# Mutating a nanobody against a VOC family protein

The surface this nanobody covers takes in part of a helix, neighboring loops and several strands of a VOC family protein from Alphaproteobacteria. Every structure here is a model, and every verdict on binding is computed rather than measured.

Target sequence: MSKIYHIAVKVPDVDKAKVFYKNLFGFEELKQSKVRDHTSCHLTDGVIDLAIIQYDSEDSPEAGLSGAGPCIHHFGVEVTDLESSHKQLKEMGCEILSKPGILPIKFRSPFGVVAEISPTGYFDTKHKNG

Starting nanobody: QVQLQESGGGLVQPGGSLRLSCSASGSVRFFGRMGWYRQALGKQRELVANILIYGDTEYIDSVKGRFTISRDNAKNMVYLQMNSLKPEDTAVYFCNAETVKDEDDETAEEYWGQGTQVTVSS

Folding the sequences together gives this model.
């Protein structure tokens, strides 16, 4: 059975949002990085990777995929067979949003919801409990 | 740091088969692309086959229908099944791998093995 390991939330200010979640729920910070047109901070509860994403503007290529303004942007699933799952996405009418060779594979369901698939172990959240 | 190690080369008669294997070791967990190149004596290195982490494959025309590339992502292994071998397939075969790009790191790094000799002679 595939497992949800990742949730991404779009926020206006990543530094303020991460402090909010860390203080409120005690999440641990895994990493923060700036790439192209967005800053992302990854927090964890020891199971789920919670990405807090600040895009430079709403005109950024992926900023509006799940609507304007702050939102749950997408969720991610670790699958046991990435090739088979990728083929199934296409066969089931999903739109592949990621360019070839990029992980995770981002897609839009036929009903418009954005999600991702990745190989097992892609989200490394368990080392924080050791 | 990544080290690629090929195995499975050797001497085979025309029409024979060989299976090349390549293992990747080191700190990289995922490769977006793995593949095989070959270089015959006195010639330039040429692509033989590529396989993407998604499963898509690409072959040079001269090996289509005879060679099959596959990968095991859990073990970071790539394989080349070579059937119906011809003298013109004689070359050193090199494993090649490129790291995966993601939203947090768009830099991809390319790695090469040391090569394994395949000789097809009557």
């Amino acid at each position: 059975m595939s497992k949800i390991y990742h949730i991404a939330v779009k926020v206006p200010d990543v530094d303020k949002a991460k402090v909010f979640y860390k203080n409120l729920f005690g999440f641990e910070e895994l990493k923060q990085s700036k790439v192209r047109d967005h800053t992302s901070c990854h927090l964890t509860d020891g199971v789920i990777d919670l990405a807090i994403i600040q895009y430079d503007s709403e005109d950024s290529p992926e900023a509006g995929l799940s609507g304007a303004g702050p939102c749950i942007h997408h969720f991610g699933v670790e699958v046991t067979d990435l090739e088979s799952s990728h083929k199934q996405l296409k066969e089931m009418g999903c739109e592949i949003l990621s360019k070839p060779g990029i992980l995770p594979i981002k897609f839009r369901s036929p009903f418009g919801v954005v999600a991702e698939i990745s190989p097992t172990g892609y989200f490394d959240t368990k080392h924080k409990n050791g | 740091q990544v080290q690629l190690q090929e195995s499975g080369g050797g001497l085979v008669q025309p029409g024979g088969s060989l299976r090349l294997s390549c293992s990747a070791s080191g700190s990289v967990r995922f490769f977006g692309r793995m593949g095989w190149y070959r270089q015959a004596l006195g010639k330039q290195r040429e692509l033989v086959a590529n396989i993407l982490i998604y499963g898509d494959t690409e072959y040079i025309d001269s090996v289509k229908g005879r060679f099959t590339i596959s990968r095991d992502n859990a073990k970071n292994m790539v394989y080349l099944q070579m059937n119906s071998l011809k003298p013109e397939d004689t070359a050193v075969y090199f494993c090649n791998a490129e790291t995966v790009k993601d939203e947090d790191d768009e830099t991809a790094e390319e790695y090469w093995g040391q090569g394994t000799q395949v000789t097809v002679s009557s």

Residues are numbered sequentially along each chain, not by an antibody scheme, and all mutations are in the binder. At the start, its CDR1 lies against target P119 to Y122, CDR2 against L82, H86 and the loop around L103, and CDR3 runs from that loop to R36, H38, S40 and H42.

1. What happens when CDR3 takes V to A at position 100 and E to D at position 103? Predicted binding is improved, making this the best design so far. A100 still rests on target L103. D103 keeps the backbone hydrogen bond to target H38 and the salt bridge with K106, and stays near the like charges of E62 and E116. Binder Y54 gains contact with target P100, but the contacts do not reveal which shorter side chain helps.

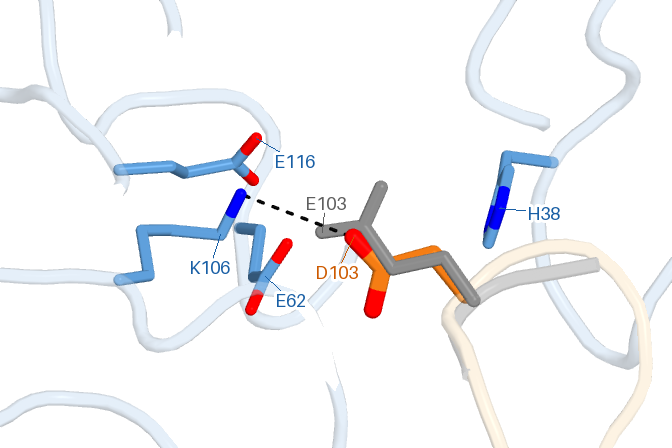
E to D at position 103 beside target H38, E62, K106 and E116, with the old side chain gray, the new one orange and the target's residues blue. The close-ups each come from a single predicted structure, whose polar contacts are dashed; only those that persist from model to model count as bonds in the text.

2. How does the design fare with D to Y at position 104 and E to V at position 106, both in CDR3? It comes out behind in the prediction and is dropped. Y104 trades hydrogen bonds to target S40 and H42 for packing on H38, and V106 loses the salt bridge with target R36. Binder D103 also loses its bonds to target H38 and K106. Greasier side chains seem a poor exchange on this polar patch.

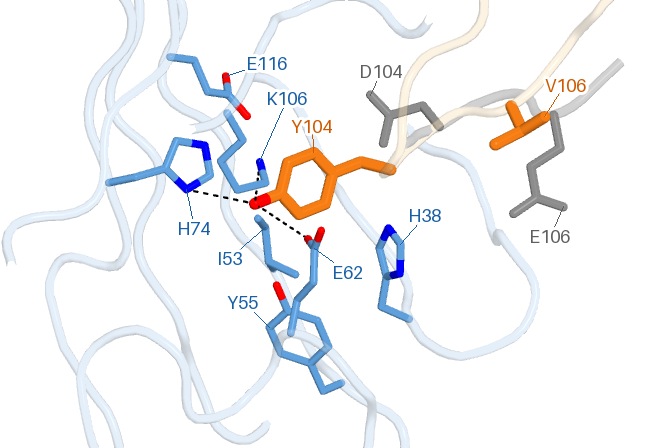
D to Y at position 104 and E to V at position 106, with target H38, E62, H74 and K106.

3. What does F to N at position 30, in CDR1, do alone? Predicted binding is reduced, so F30 stays. Its ring lay against target L103, P119 and Y122, and with asparagine the model cannot place the binder reliably. A small polar amide is probably unable to cover that hydrophobic patch.

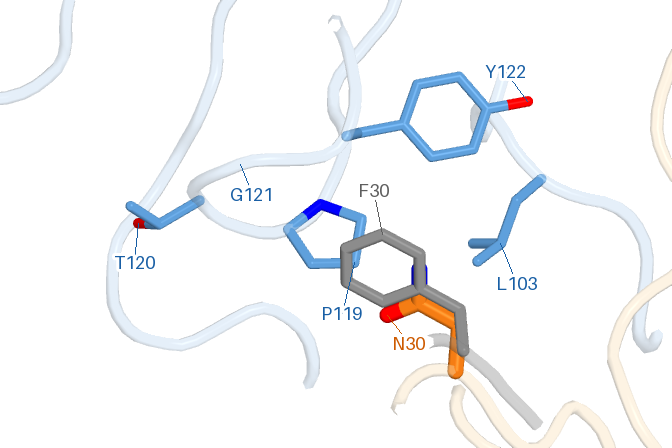
F to N at position 30, near target L103, P119 and Y122.

4. What about F to I at position 30 with Y to S at position 54, in CDR2? The design ranks lower and is discarded. No dependable pose emerges. Besides the ring at 30, it gives up a tyrosine that touched target L82, H86, P100, G101 and I105 and hydrogen-bonded to the G101 backbone. Either loss could be responsible.

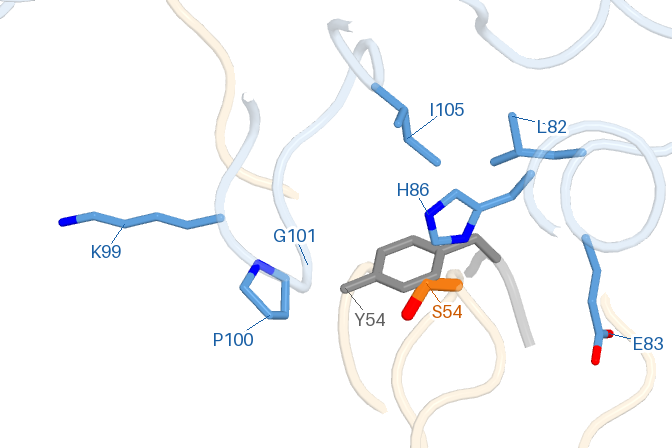
Y to S at position 54, near target L82, H86, G101 and I105.

5. Where do F to L at position 30, Y to F at position 54 and G to L at position 55 lead? Predicted binding is sharply reduced, and none is kept. Again the binder's placement is uncertain. Leucine lacks the flat ring at 30, F54 lacks a hydroxyl, and L55 adds bulk where glycine grazed target E83. Their effects cannot be separated.

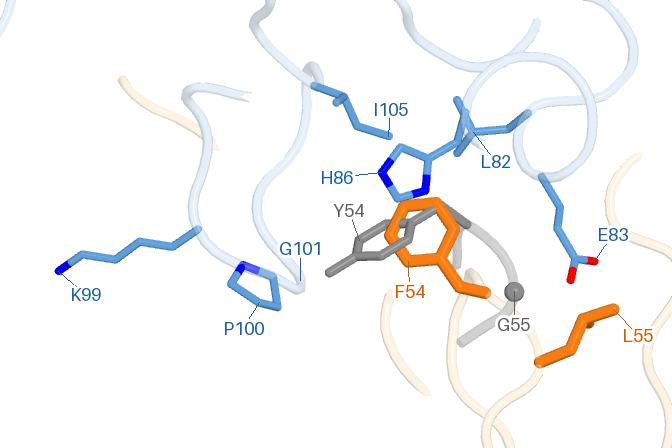
Y to F at position 54 and G to L at position 55, near target E83, H86 and G101.

6. What follows from F to Y at position 30, Y to T at position 54 and, in CDR3, D to V at position 105? Predicted binding is about unchanged, so design 1 stands. Y30 keeps the ring's packing and adds hydrogen bonds to the backbone of target T120 and Y122. T54 retains only target H86, V105 brushes target V35 as aspartate did, and the salt bridges to target K106 and R36 disappear. Gains at 30 may offset losses elsewhere.

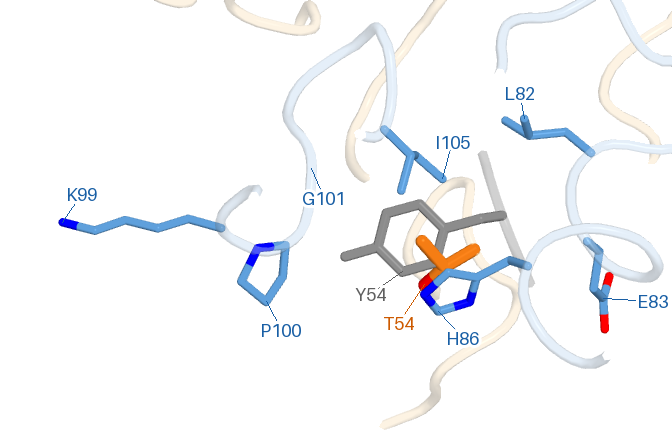
Y to T at position 54, near target L82, H86 and I105.

7. How does K to Y at position 101, in CDR3, compare? It comes out ahead in the prediction and becomes the best design so far. Lysine made a backbone hydrogen bond with target L103, whereas tyrosine only skims V35, R36, I102 and L103. Binder Y54 loses target P100, and binder E106 its salt bridge with R36. These contacts do not explain the gain, though removing a positive charge near target R36 might contribute.

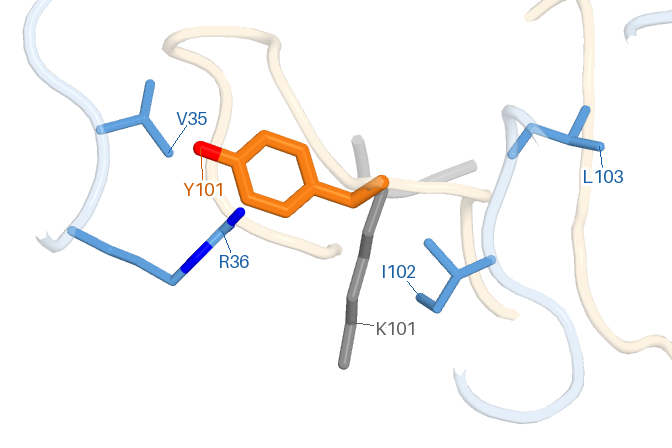
K to Y at position 101, near target V35, R36, I102 and L103.

8. What comes of R to Y at position 29, in CDR1, with Y to F at position 54? This pair ranks lower and is set aside. The hydrogen bonds from position 29 to target G121 and from 54 to G101 both vanish. The binder shifts: Y101 settles on target L103 and Y122, while F30 leaves Y122 and I53 leaves L82 and L103. The lost bonds to the target's backbone may have helped hold the pose.

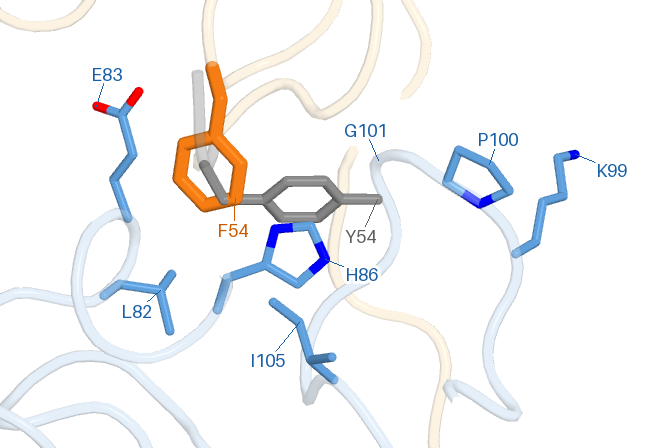
Y to F at position 54, near target L82, E83, H86 and G101.

9. How does the model treat G to N at position 32, in CDR1, with L to Y at position 52, in CDR2? The design falls far behind in the prediction and is abandoned. N32 presses on target G101, which glycine hardly reached, and Y52 loses leucine's contact with P100. Binder Y54 loses its hold on target G101, and new CDR3 bonds to target L103 and R36 do not compensate. Crowding against the target loop is a plausible cause.

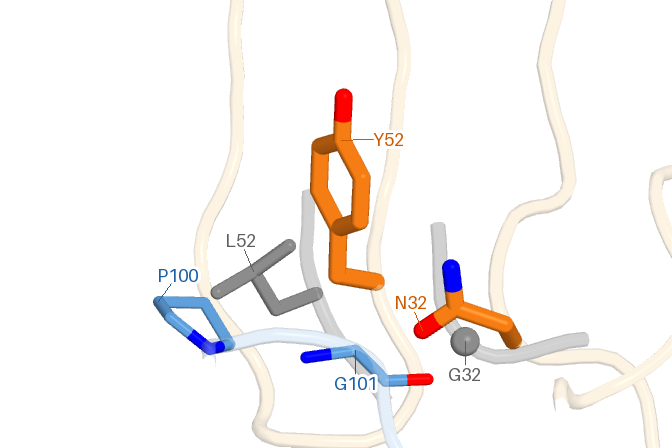
G to N at position 32 and L to Y at position 52, beside target P100 and G101.

10. What does F to N at position 30 do now that Y101 is present? Predicted binding is greatly reduced, and F30 again stays. Without the ring on target L103, P119 and Y122, the model finds no trustworthy pose. The new tyrosine in CDR3 apparently cannot stand in for it.

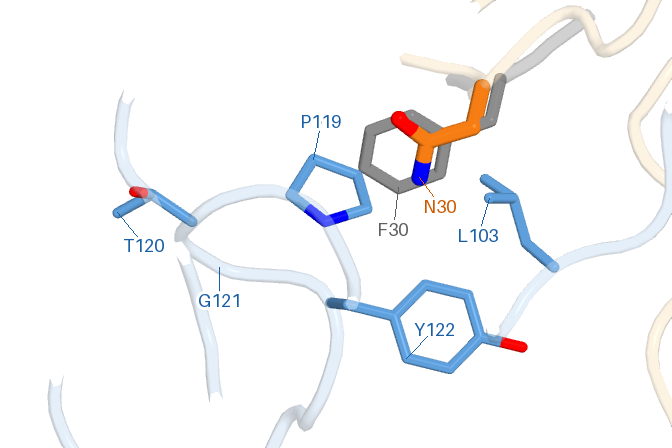
F to N at position 30, with target L103, P119, G121 and Y122.

11. What is the effect of D to H at position 103 and D to Q at position 105? The design ranks about level, leaving design 7 in place. H103 removes an acid from beside target E62 and E116 and makes a backbone hydrogen bond to H38. Q105, like aspartate, only grazes target V35. Neither position seems to need a negative charge.

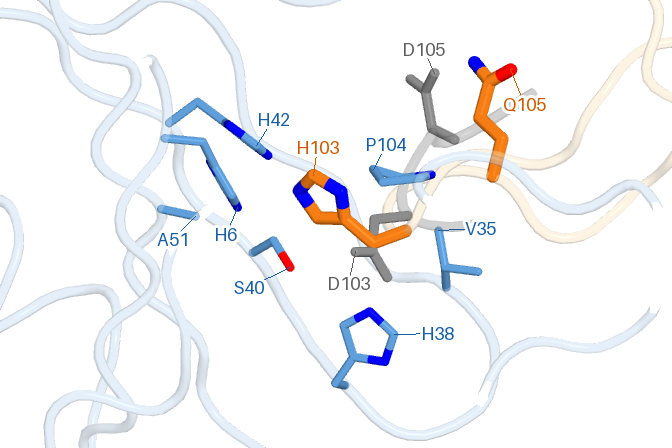
D to H at position 103 and D to Q at position 105, near target V35, H38, S40 and H42.

12. And G to L at position 32 with A to M at position 100? Predicted binding drops steeply, so both are left behind. No reliable pose is found. Glycine sat at the edge of target G101 and alanine against L103, and there may be no room for longer side chains at one or both sites.

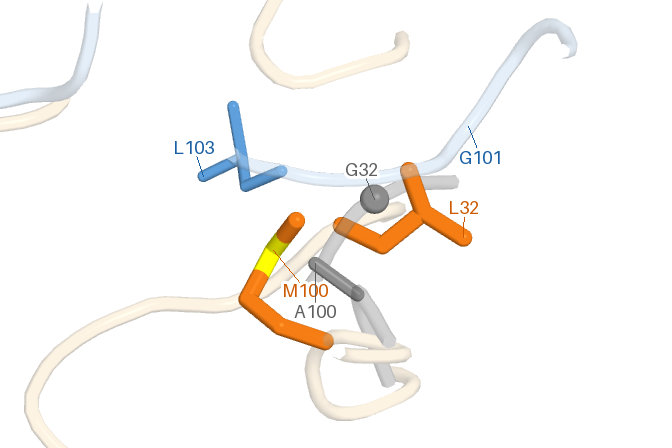
A to M at position 100 and G to L at position 32, beside target G101 and L103.

13. What results from F to Y at position 30, G to Q at position 55 and, in CDR3, E to D at position 110? The design ranks higher and takes over as the best design so far. Y30 preserves the packing on target L103, P119 and Y122, and the polar Q55 lies against E83, which glycine scarcely met. Position 110 has no lasting contact either way. Binder R29 gains a hydrogen bond to the target Y122 backbone, and D103 is no longer close to target E62. No single mutation can be credited.

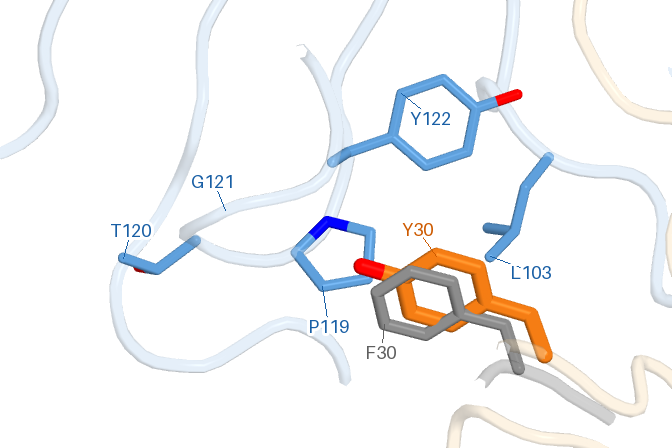
F to Y at position 30, near target L103, P119, T120 and Y122.

14. How do I to F at position 53, in CDR2, and D to N at position 104 perform? They come out behind in the prediction and are not adopted. F53 adds target P119 to isoleucine's contacts with L82 and L103. N104 makes backbone hydrogen bonds with target S33, H38 and S40, where aspartate bonded to S40. Binder D56 loses its salt bridge with target K90, which may matter, but the otherwise richer contacts do not account for the decline.

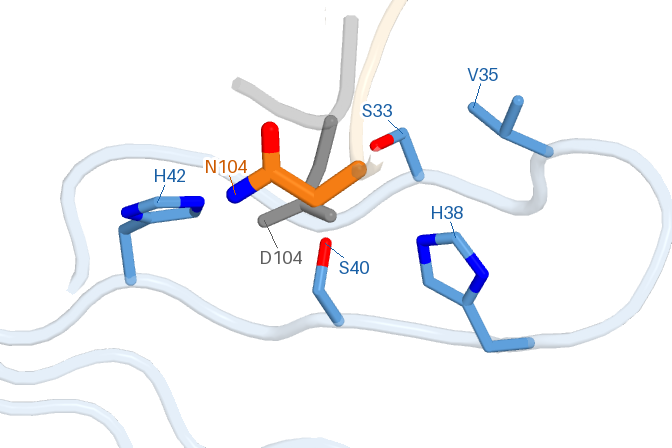
D to N at position 104, near target S33, H38 and S40.

15. What happens with Y to K at position 101? Predicted binding is reduced, so tyrosine remains. Lysine gives up packing on target I102 and restores the backbone hydrogen bond with L103. Binder D103 regains its salt bridge with target K106 but again lies near E62. As in design 7, the prediction prefers tyrosine, perhaps because a ring suits this hydrophobic loop better than a charge.

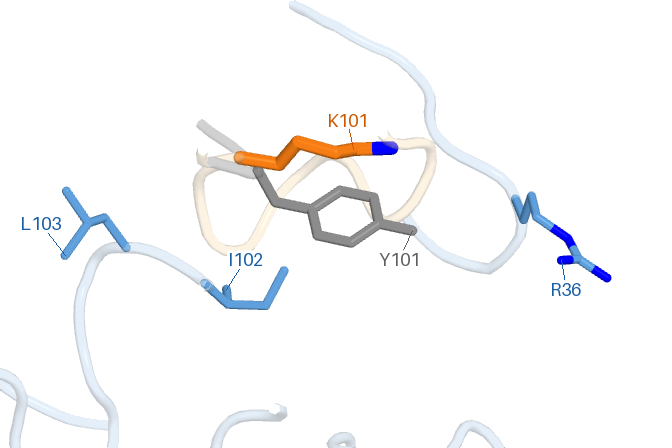
Y to K at position 101, near target R36, I102 and L103.

16. How does the design respond to Y to N at position 54, D to E at position 102 and D to T at position 104? It ranks far lower and is dropped. The model cannot settle on a pose. The mutations disturb the ring beside target L82, H86 and I105 and the hydrogen bonds to G101, Y122 and S40 all at once, so the cause is unresolved.

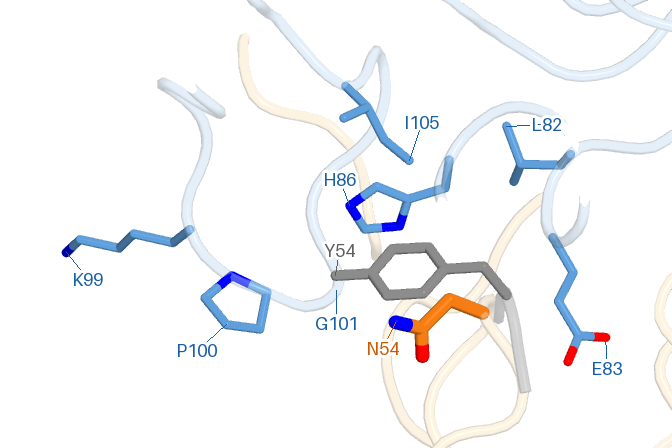
Y to N at position 54, near target L82, H86, G101 and I105.

17. What about R to Q at position 29, Y to N at position 30 and Y to F at position 101? Predicted binding is reduced, and the best design so far is retained. Q29 loses the bond to the target Y122 backbone, and N30 loses the hydrophobic patch. F101 moves from target I102 onto L103 and Y122, and binder D102 gains a salt bridge with target R36. These gains apparently fail to replace CDR1's contacts.

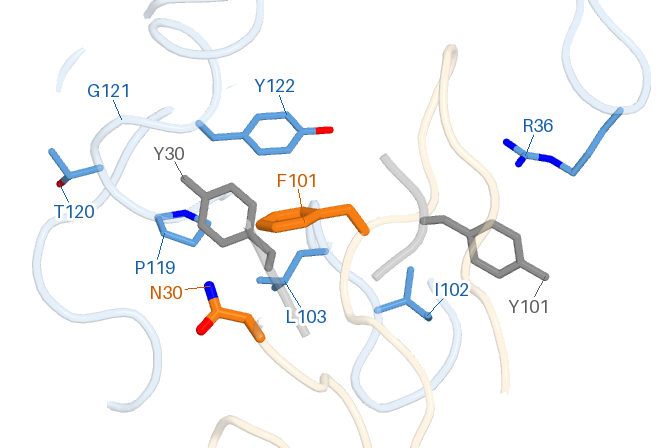
Y to F at position 101 and Y to N at position 30, near target I102, L103, P119 and Y122.

Design 13 is the best overall, carrying Y30, Q55, A100, Y101, D103 and D110. It ranks far above the start in predicted binding, and its modeled interface is moderately confident.

Final nanobody: QVQLQESGGGLVQPGGSLRLSCSASGSVRYFGRMGWYRQALGKQRELVANILIYQDTEYIDSVKGRFTISRDNAKNMVYLQMNSLKPEDTAVYFCNAETAYDDDDETAEDYWGQGTQVTVSS

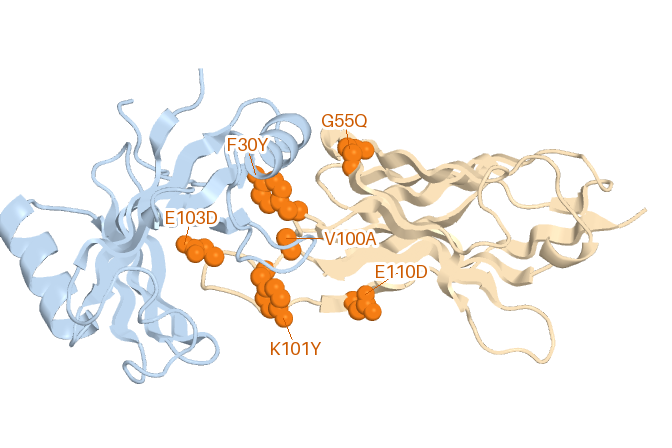
The whole final complex, with the target pale blue, the binder pale orange and side chains that differ from the start as orange spheres.

So what does this target want? Most clearly, the predictions favor an aromatic ring at binder position 30, over target L103, P119 and Y122, and tyrosine rather than lysine at 101, beside target I102. Combined mutations give weaker support for keeping R29 and Y54, which bond to the target's backbone, although threonine at 54 is tolerated in one design with Y30. The favored model also places the binder's hydrophobic L52, I53 and small A100 around target P100, L82 and L103. Its polar contacts pair binder Q55 with target E83, D56 with K90, D102 with Y122 and D104 with S40, while positions 103 and 105 appear more tolerant.

The predictions argue against asparagine at 30 and, less firmly, against aliphatic residues there, bulk at 32, 52 or 100, and replacing D104. Extra contacts alone do not ensure better predicted binding.